Minibinder edits against a MarR family regulator

The target is a MarR family transcriptional regulator from Alphaproteobacteria.

Target sequence: MSSLSEQTQLSDPNESDESQPAEGFILDHQVQHLLRRAHQRASSIFLTVLADAQLTPTQFFAMARLHETGKLSQNRLGRMAAMDPATIQGVIRRLQERGFIVRLPDPNDRRRMVLSLSPLGQETVSSMLTDARRIGGEILAPLDPEERETFMSLLKKLV

Starting binder: NKFFKHVRRLKERLEAAKTIDGLEDINEYAKLIMDVVKFEIENAEESGENEEELEELKEIKEEIKEFFEMLKKKAEEIKKERRNQ

Here is the predicted structure of the unmutated complex.
């Protein structure tokens, strides 16, 4: 079995706890590796859908949030997309440059500004939503329906 | 190969670009494509099953490298025009 570290069933529990860094290291590496591979697989599948608009997943998710909810402040959009302020600011700037979103006065407080999809942005997101649903199915295709539900629940605990 | 369409569209956007912000957007998308292409190359090398696909992926990788050089040159041209105005 093990060389010097293996002992009979009477092994000292404290030694066993202290000697586990190699097992922890191996397990942590395997989880990180599997997550990296799953993410890269999802990215490859996602790219099959985004060719015409040349959007990154981050840009698409920001636009999808605006499509779902309508007008949002920059800070609220960043929170809903789990982006820090500098990251969401860059995403917004680039989407504005491409004409996909606009900044408007808040109808309820004209001193505040909100973001909204432009007509081009609305059309772009709407044409992609059917493909976006298919992407989720393709990413999860190796799992049966019960496994998909369990996987998503467990994954949400890690984010 | 699906990546050829992405690269063609990148080149079209680069030719039309007039602002640094536009170039930054193009750069971010090109980086995404490159990361996925590199991952697909790794997968094809591990499997060893389709050398034709692997060679196409390597050609695409080289095209994207050349695209980044074109992007850098375009950025310098835009910056130079601003200083001369």
């Amino acid at each position: 079995m093990s060389s010097l570290s293996e002992q009979t069933q009477l092994s000292d529990p404290n030694e066993s706890d202290e000697s586990q860094p190699a097992e922890g290291f191996i397990l942590d590496h395997q989880v990180q590796h599997l997550l990296r591979r799953a993410h890269q697989r999802a990215s490859s599948i996602f790219l099959t859908v985004l060719a015409d608009a040349q959007l990154t997943p981050t840009q698409f998710f920001a636009m999808a949030r605006l499509h779902e909810t309508g007008k949002l402040s920059q800070n609220r959009l960043g929170r809903m997309a789990a982006m820090d302020p500098a990251t969401i600011q860059g995403v917004i700037r680039r989407l504005q440059e491409r004409g996909f979103i606009v900044r408007l006065p808040d109808p309820n407080d004209r001193r505040r500004m909100v973001l909204s999809l432009s007509p081009l942005g609305q059309e772009t997101v709407s044409s992609m939503l059917t493909d976006a649903r298919r992407i989720g199915g393709e990413i999860l295709a190796p799992l049966d329906p019960e496994e998909r539900e369990t996987f998503m629940s467990l994954l949400k605990k890690l984010v | 190969n699906k990546f050829f369409k992405h690269v063609r569209r990148l080149k079209e956007r680069l030719e039309a670009a007039k602002t640094i912000d536009g170039l930054e957007d193009i750069n971010e998308y090109a980086k995404l494509i490159m990361d996925v292409v590199k991952f697909e190359i790794e997968n094809a090398e591990e499997s060893g099953e389709n050398e034709e696909e692997l060679e196409e992926l390597k050609e695409i990788k080289e095209e994207i490298k050349e695209f980044f050089e074109m992007l850098k040159k375009k950025a310098e041209e835009i910056k130079k025009e601003r200083r001369n105005q």

Every structure here is computed, and every statement about binding is inferred from those structures rather than measured.

Trial 1 makes F39V in the binder's second helix, where Phe39 lies against the target's Arg37, Gln40 and Arg41. Next to the starting design, the variant is predicted to bind worse, so the start remains the working design. The variant has no reliable placement on the target. Valine is probably too short to cover these long side chains as an aromatic ring does.

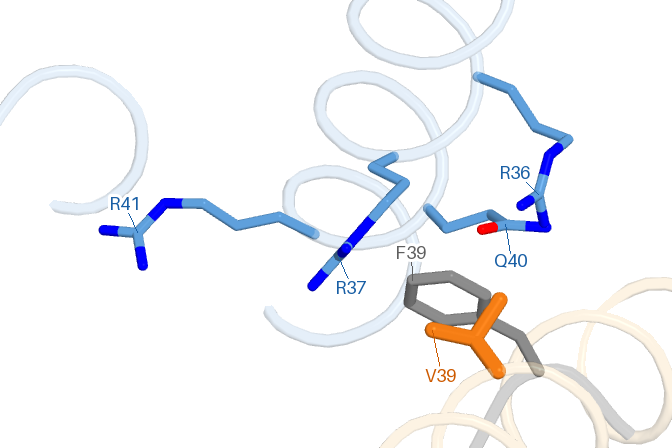
F39V near the target's Arg36, Arg37, Gln40 and Arg41, with the old side chain gray, the new one orange and target residues blue. The close-ups each come from a single predicted structure, whose polar contacts are dashed; only those that persist from model to model count as bonds in the text.

Trial 2 combines F3R, T19V and E40D. Phe3, in the first helix, grazes the target's Leu47, while the loop residue Thr19 and second-helix Glu40 hydrogen-bond to the target's Glu97 and Ser44, respectively. Where these edits are made, predicted affinity slips, and they are dropped. The docking is uncertain. Valine lacks threonine's hydroxyl and aspartate has less reach than glutamate, but any of the edits could be responsible.

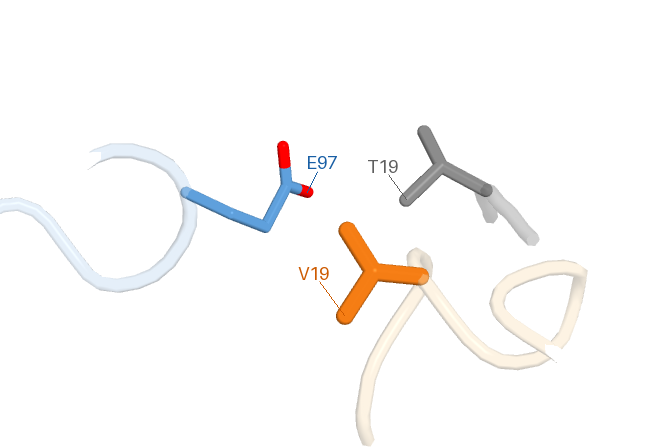
T19V near the target's Glu97, with the binders superposed.

Trial 3 makes K5R, L10P and E40D. Lys5 brushes the target's Asp52, Leu10 has no lasting target contact, and Glu40 bonds to the target's Ser44. In this variant, the modelled bond with the target is weaker than in the working design, which stays. No dependable complex emerges. Proline may disrupt the first helix, though its effect cannot be separated from the others.

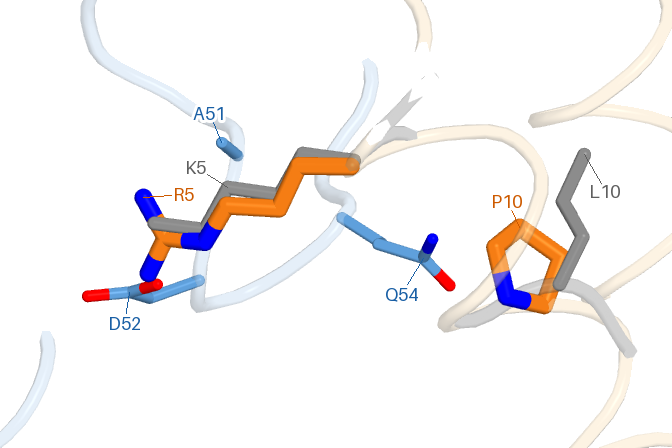
K5R and L10P near the target's Ala51, Asp52 and Gln54, with the binders superposed.

Trial 4 makes T19Y, V36L and E46W. Thr19 bonds to the target's Glu97, second-helix Val36 sits against the target's Ser43, Ser44 and Leu47, and Glu46 forms a salt bridge with the target's Arg37. Computed binding is weaker than that of the working design, and the edits are set aside. The variant's position is unresolved. Every replacement is larger, so crowding at any of these sites is plausible.

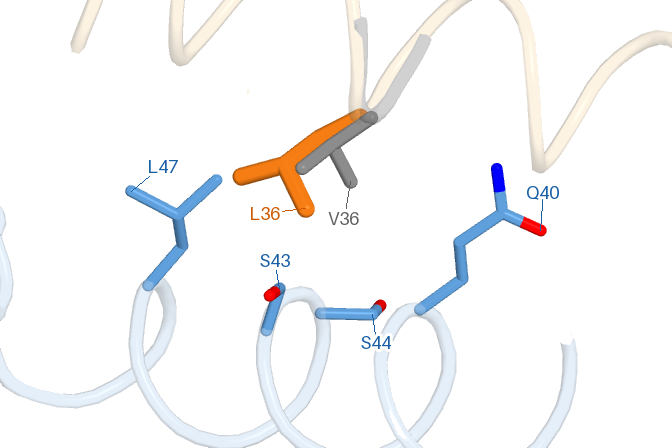
V36L near the target's Gln40, Ser43, Ser44 and Leu47, with the binders superposed.

Trial 5 makes V7I, D35F and E63M, one in each helix, at residues with no consistent target contact. With these edits, the binder is predicted to grip the target better, and the variant becomes the working design. Phe35 now rests on the target's His39 and Gln40, with a backbone hydrogen bond to Gln40, while Ile7 and Met63 stay off the interface. The ring plausibly buries surface that aspartate left unused, although the other edits may help by stabilizing the fold.

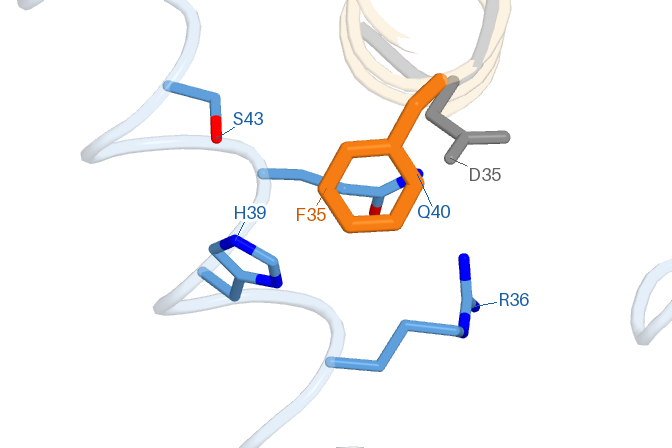
D35F near the target's Arg36, His39, Gln40 and Ser43, with the binders superposed.

Trial 6 makes V36L alone, at the valine nestled against the target's Ser43, Ser44 and Leu47. Predicted affinity falls sharply relative to the working design, so valine stays. The variant cannot be placed with confidence. Small serines let helices approach closely, and the longer leucine probably does not fit between them. This edit could also account for trial 4.

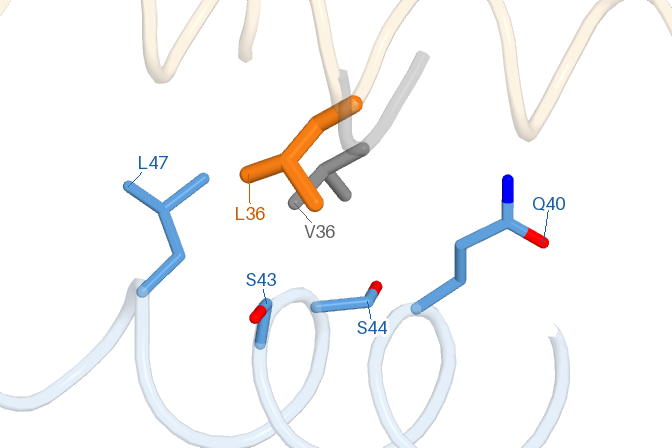
V36L near the target's Gln40, Ser43, Ser44 and Leu47.

Trial 7 makes E28R, L32N and E42R along the second helix. Glu28 lightly touches the target's Thr56 and Arg94, Leu32 leans on the target's Leu47, and Glu42 pairs with the target's Arg36 and Arg37. Next to the working design, the variant is predicted to bind far worse and is discarded. Its binding mode is unclear. The new arginines may be repelled by the target's own, and polar asparagine is a poor partner for leucine, but the shares are unknown.

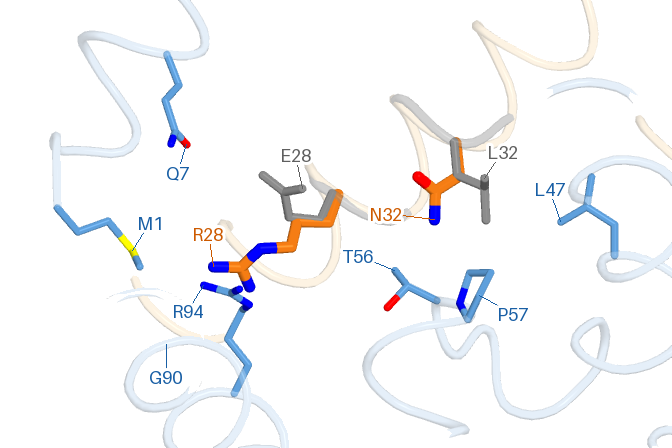
L32N and E28R near target residues including Leu47, Thr56 and Arg94, with the binders superposed.

Trial 8 makes Y29F, E40D and E42K. On the target, Tyr29 covers Leu47, Gln54 and Leu55, Glu40 bonds to Ser44, and Glu42 bridges to Arg36 and Arg37. Where these edits are made, modelled affinity drops steeply, and none is kept. Again no trustworthy arrangement appears. A positive charge at binder position 42 is a suspect shared with trial 7, but the lost tyrosine hydroxyl or the shorter acid could also matter.

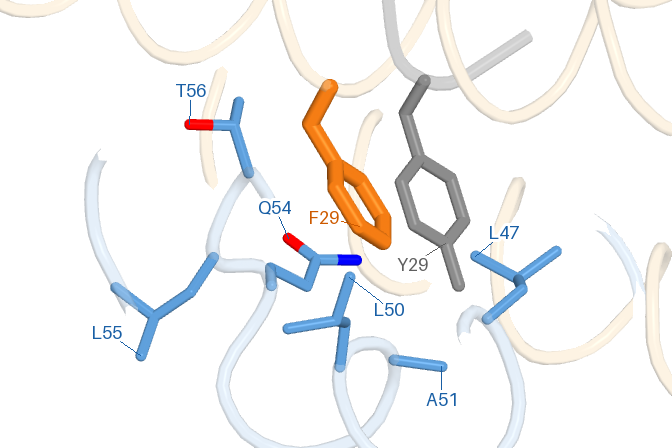
Y29F near the target's Leu47, Leu50, Ala51, Gln54, Leu55 and Thr56.

Trial 9 makes D25Y, N43D and E46S, also in the second helix. Asp25 hydrogen-bonds to the target's Gln59, lies against its Arg94 and Arg98, and forms a salt bridge with the latter. Asn43 and Glu46 both engage the target's Arg37. The variant's computed bond with the target is much weaker, and the working design stands. The complex is too uncertain to read. Putting a bulky neutral ring in place of a small acid among arginines may be costly, though that edit is not isolated.

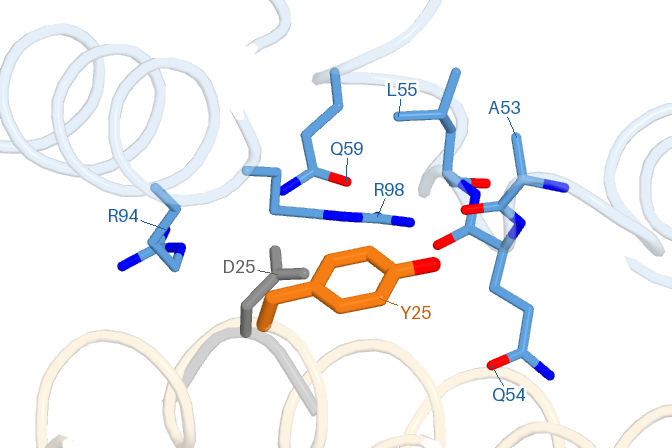
D25Y near target residues including Gln59, Arg94 and Arg98, with the binders superposed.

Trial 10 makes H6Q and F39Y. First-helix His6 touches the target's Leu47 and Ala51 and has a backbone hydrogen bond with its Gln54, while Phe39 lies on the target's Arg37, Gln40 and Arg41. Predicted binding is stronger than that of the working design, and both edits are carried forward. Gln6 leaves Leu47, keeps the other contacts and adds a hydrogen bond to Gln54. Tyr39 stays on Gln40 and Arg41, trading Arg37 for Ser44. Elsewhere, the binder's Arg9 gains a bond to the target's Ala51 backbone and Ile33 meets Leu47, while contacts from Lys2, Glu24 and Asp25 are lost. Glutamine's amide and tyrosine's polar ring may each suit these partly polar surfaces.

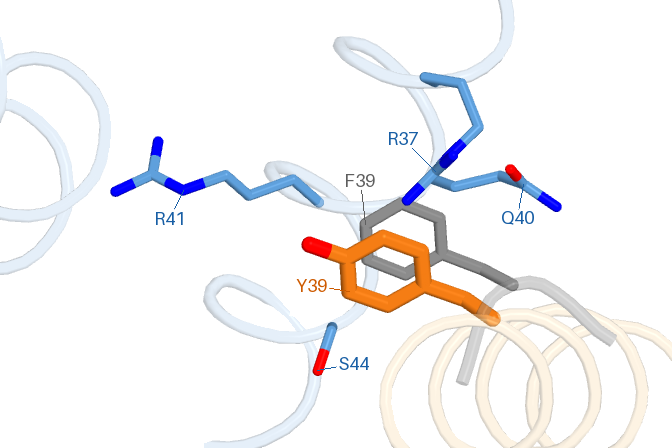
F39Y near the target's Arg37, Gln40, Arg41 and Ser44.

Trial 11 makes E24F and L71V. Second-helix Glu24 forms a salt bridge with the target's Arg94, and third-helix Leu71 is off the interface. With these edits, the binder is expected to grip about the same, so the working design is unchanged. Phe24 lies against Arg94, and the binder's Asp25 switches its salt bridge from Arg98 to Arg94. The ring and the rearranged charge pair may offset what is lost.

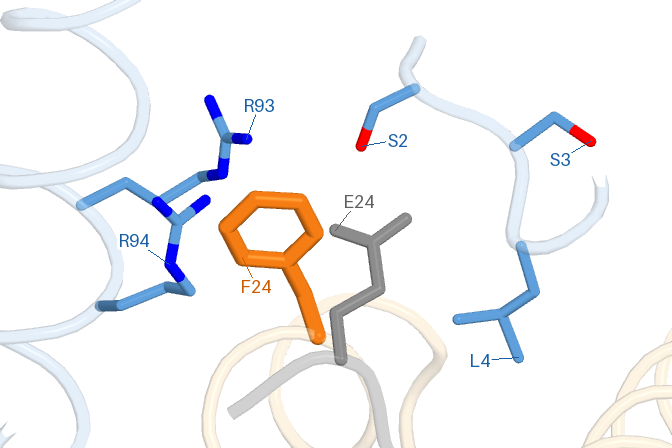
E24F near the target's Ser2, Ser3, Leu4, Arg93 and Arg94.

Trial 12 makes L10F and K79A. Leu10 now rests on the target's Gln54, while third-helix Lys79 has no regular partner on the target. Predicted affinity falls relative to the working design, and the edits are left out. Phe10 only skims Gln54, Ala79 makes no lasting contact, and the binder's Gln6 loses its packing with Ala51 and its backbone bond with Gln54. The larger ring may nudge the first helix out of place, though K79A cannot be excluded.

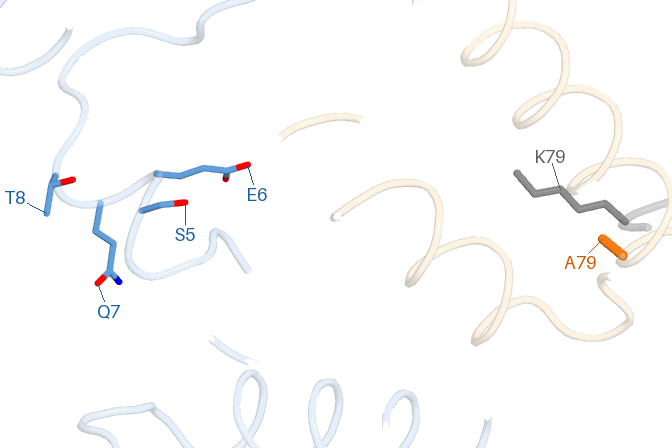
K79A near the target's Ser5, Glu6, Gln7 and Thr8.

Trial 13 makes K38E, at a second-helix lysine with no persistent target contact. Next to the working design, the variant is predicted to bind better and takes its place. Glu38 only brushes the target's Gln40, but the binder's Phe35 regains a backbone bond with Gln40, and Glu42 settles against the target's Arg37. The likely reason is electrostatic, since an acid should suit this arginine-rich target helix better than lysine.

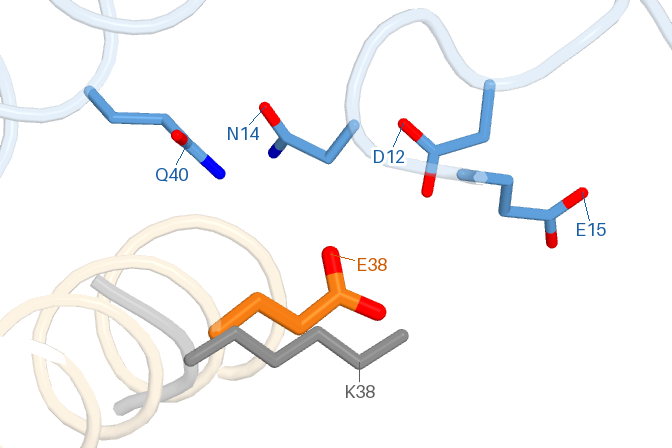
K38E near the target's Asp12, Asn14, Glu15 and Gln40.

Trial 14 makes R9K, E40H and E55D. Arg9 bonds to the backbone of the target's Ala51 and Asp52 and lies along its Gln54. Glu40 bonds to the target's Ser44, and third-helix Glu55 is off the interface. Where these edits are made, modelled affinity climbs, and all are adopted. Lys9 keeps the Asp52 and Gln54 contacts, the binder's Gln6 takes over bonding to Ala51, His40 retains the Ser44 bond, and Asp55 stays clear. Such similar contacts do not explain the gain.

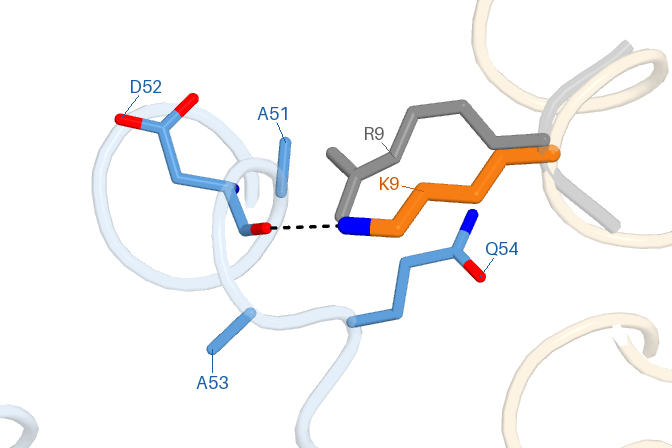
R9K near the target's Ala51, Asp52, Ala53 and Gln54.

Trial 15 makes E46Y, at the glutamate paired with the target's Arg37. In this variant, the predicted bond with the target is about as strong as in the working design, which is retained. Tyr46 finds no stable partner. The salt bridge appears dispensable, perhaps because the binder's Glu42 and Asn43 also engage Arg37.

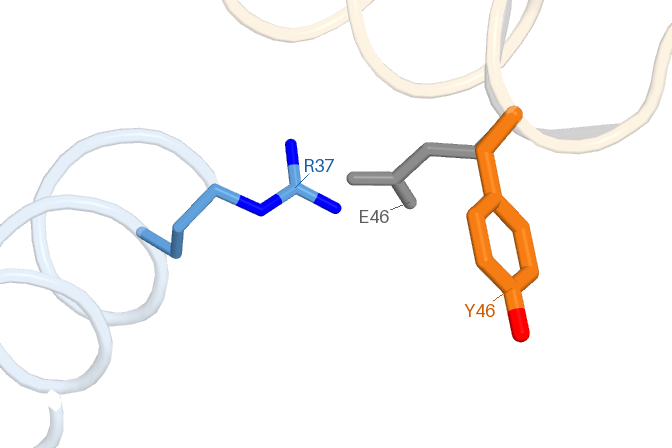
E46Y near the target's Arg37.

Trial 16 makes R13K. First-helix Arg13 both hydrogen-bonds to and lies against the target's Gln54, close to the like-charged Arg98 of the target. Computed binding is far weaker than that of the working design, so arginine stays. Lys13 keeps the hydrogen bond but loses the packing, and the binder's Gln6 loses its Ala51 contacts and its backbone bond with Gln54. New contacts from Asp25 and Glu28 to the target's Thr56, and from Asp25 to Arg94, evidently do not compensate. Arginine's broad, flat tip probably helps seat the first helix.

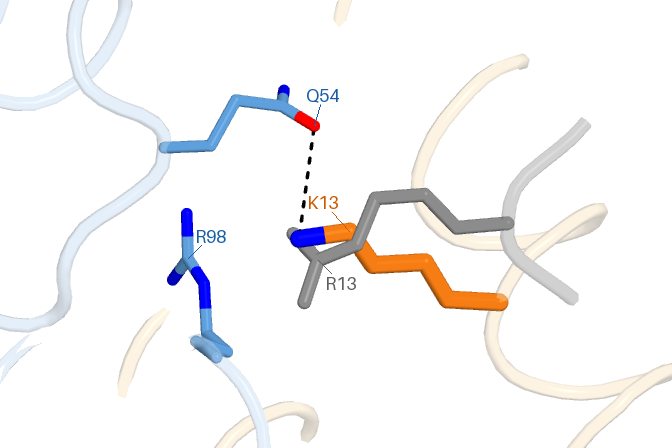
R13K near the target's Gln54 and Arg98.

The best design overall comes from trial 14 and carries H6Q, V7I, R9K, D35F, K38E, F39Y, E40H, E55D and E63M. It is predicted to bind far better than the start, with a confidently modelled interface.

Final binder: NKFFKQIRKLKERLEAAKTIDGLEDINEYAKLIMFVVEYHIENAEESGENEEELDELKEIKEMIKEFFEMLKKKAEEIKKERRNQ

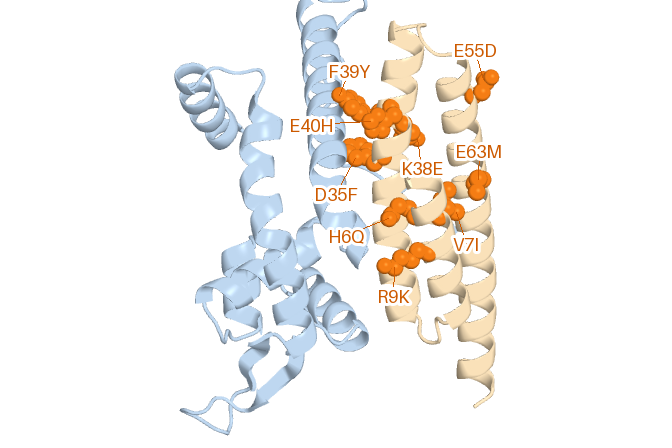
The final complex, with the target pale blue, the binder pale orange and side chains that differ from the start as orange spheres.

For this target, the predictions favor a second helix that fits closely along the target helix from Arg36 to Leu47. Single edits support a compact valine at binder position 36 and an aromatic ring at 39. The best design also has Phe35 over the target's His39 and Gln40, Tyr29, Leu32 and Ile33 around its Leu47, and His40 bonded to its Ser44, though none of these is tested alone. In the first helix, the predictions favor Arg13 against the target's Gln54, accompanied by Gln6, Lys9 and Leu10.

Acids appear to suit the target's arginines, most clearly at binder position 38 and probably at 25 and 42, while 24 and 46 tolerate aromatic replacements. The clearest edits to avoid are V36L, F39V and R13K. Proline at 10, asparagine at 32, aspartate at 40 and positive charge at 42 also deserve caution, but they appear only alongside other edits.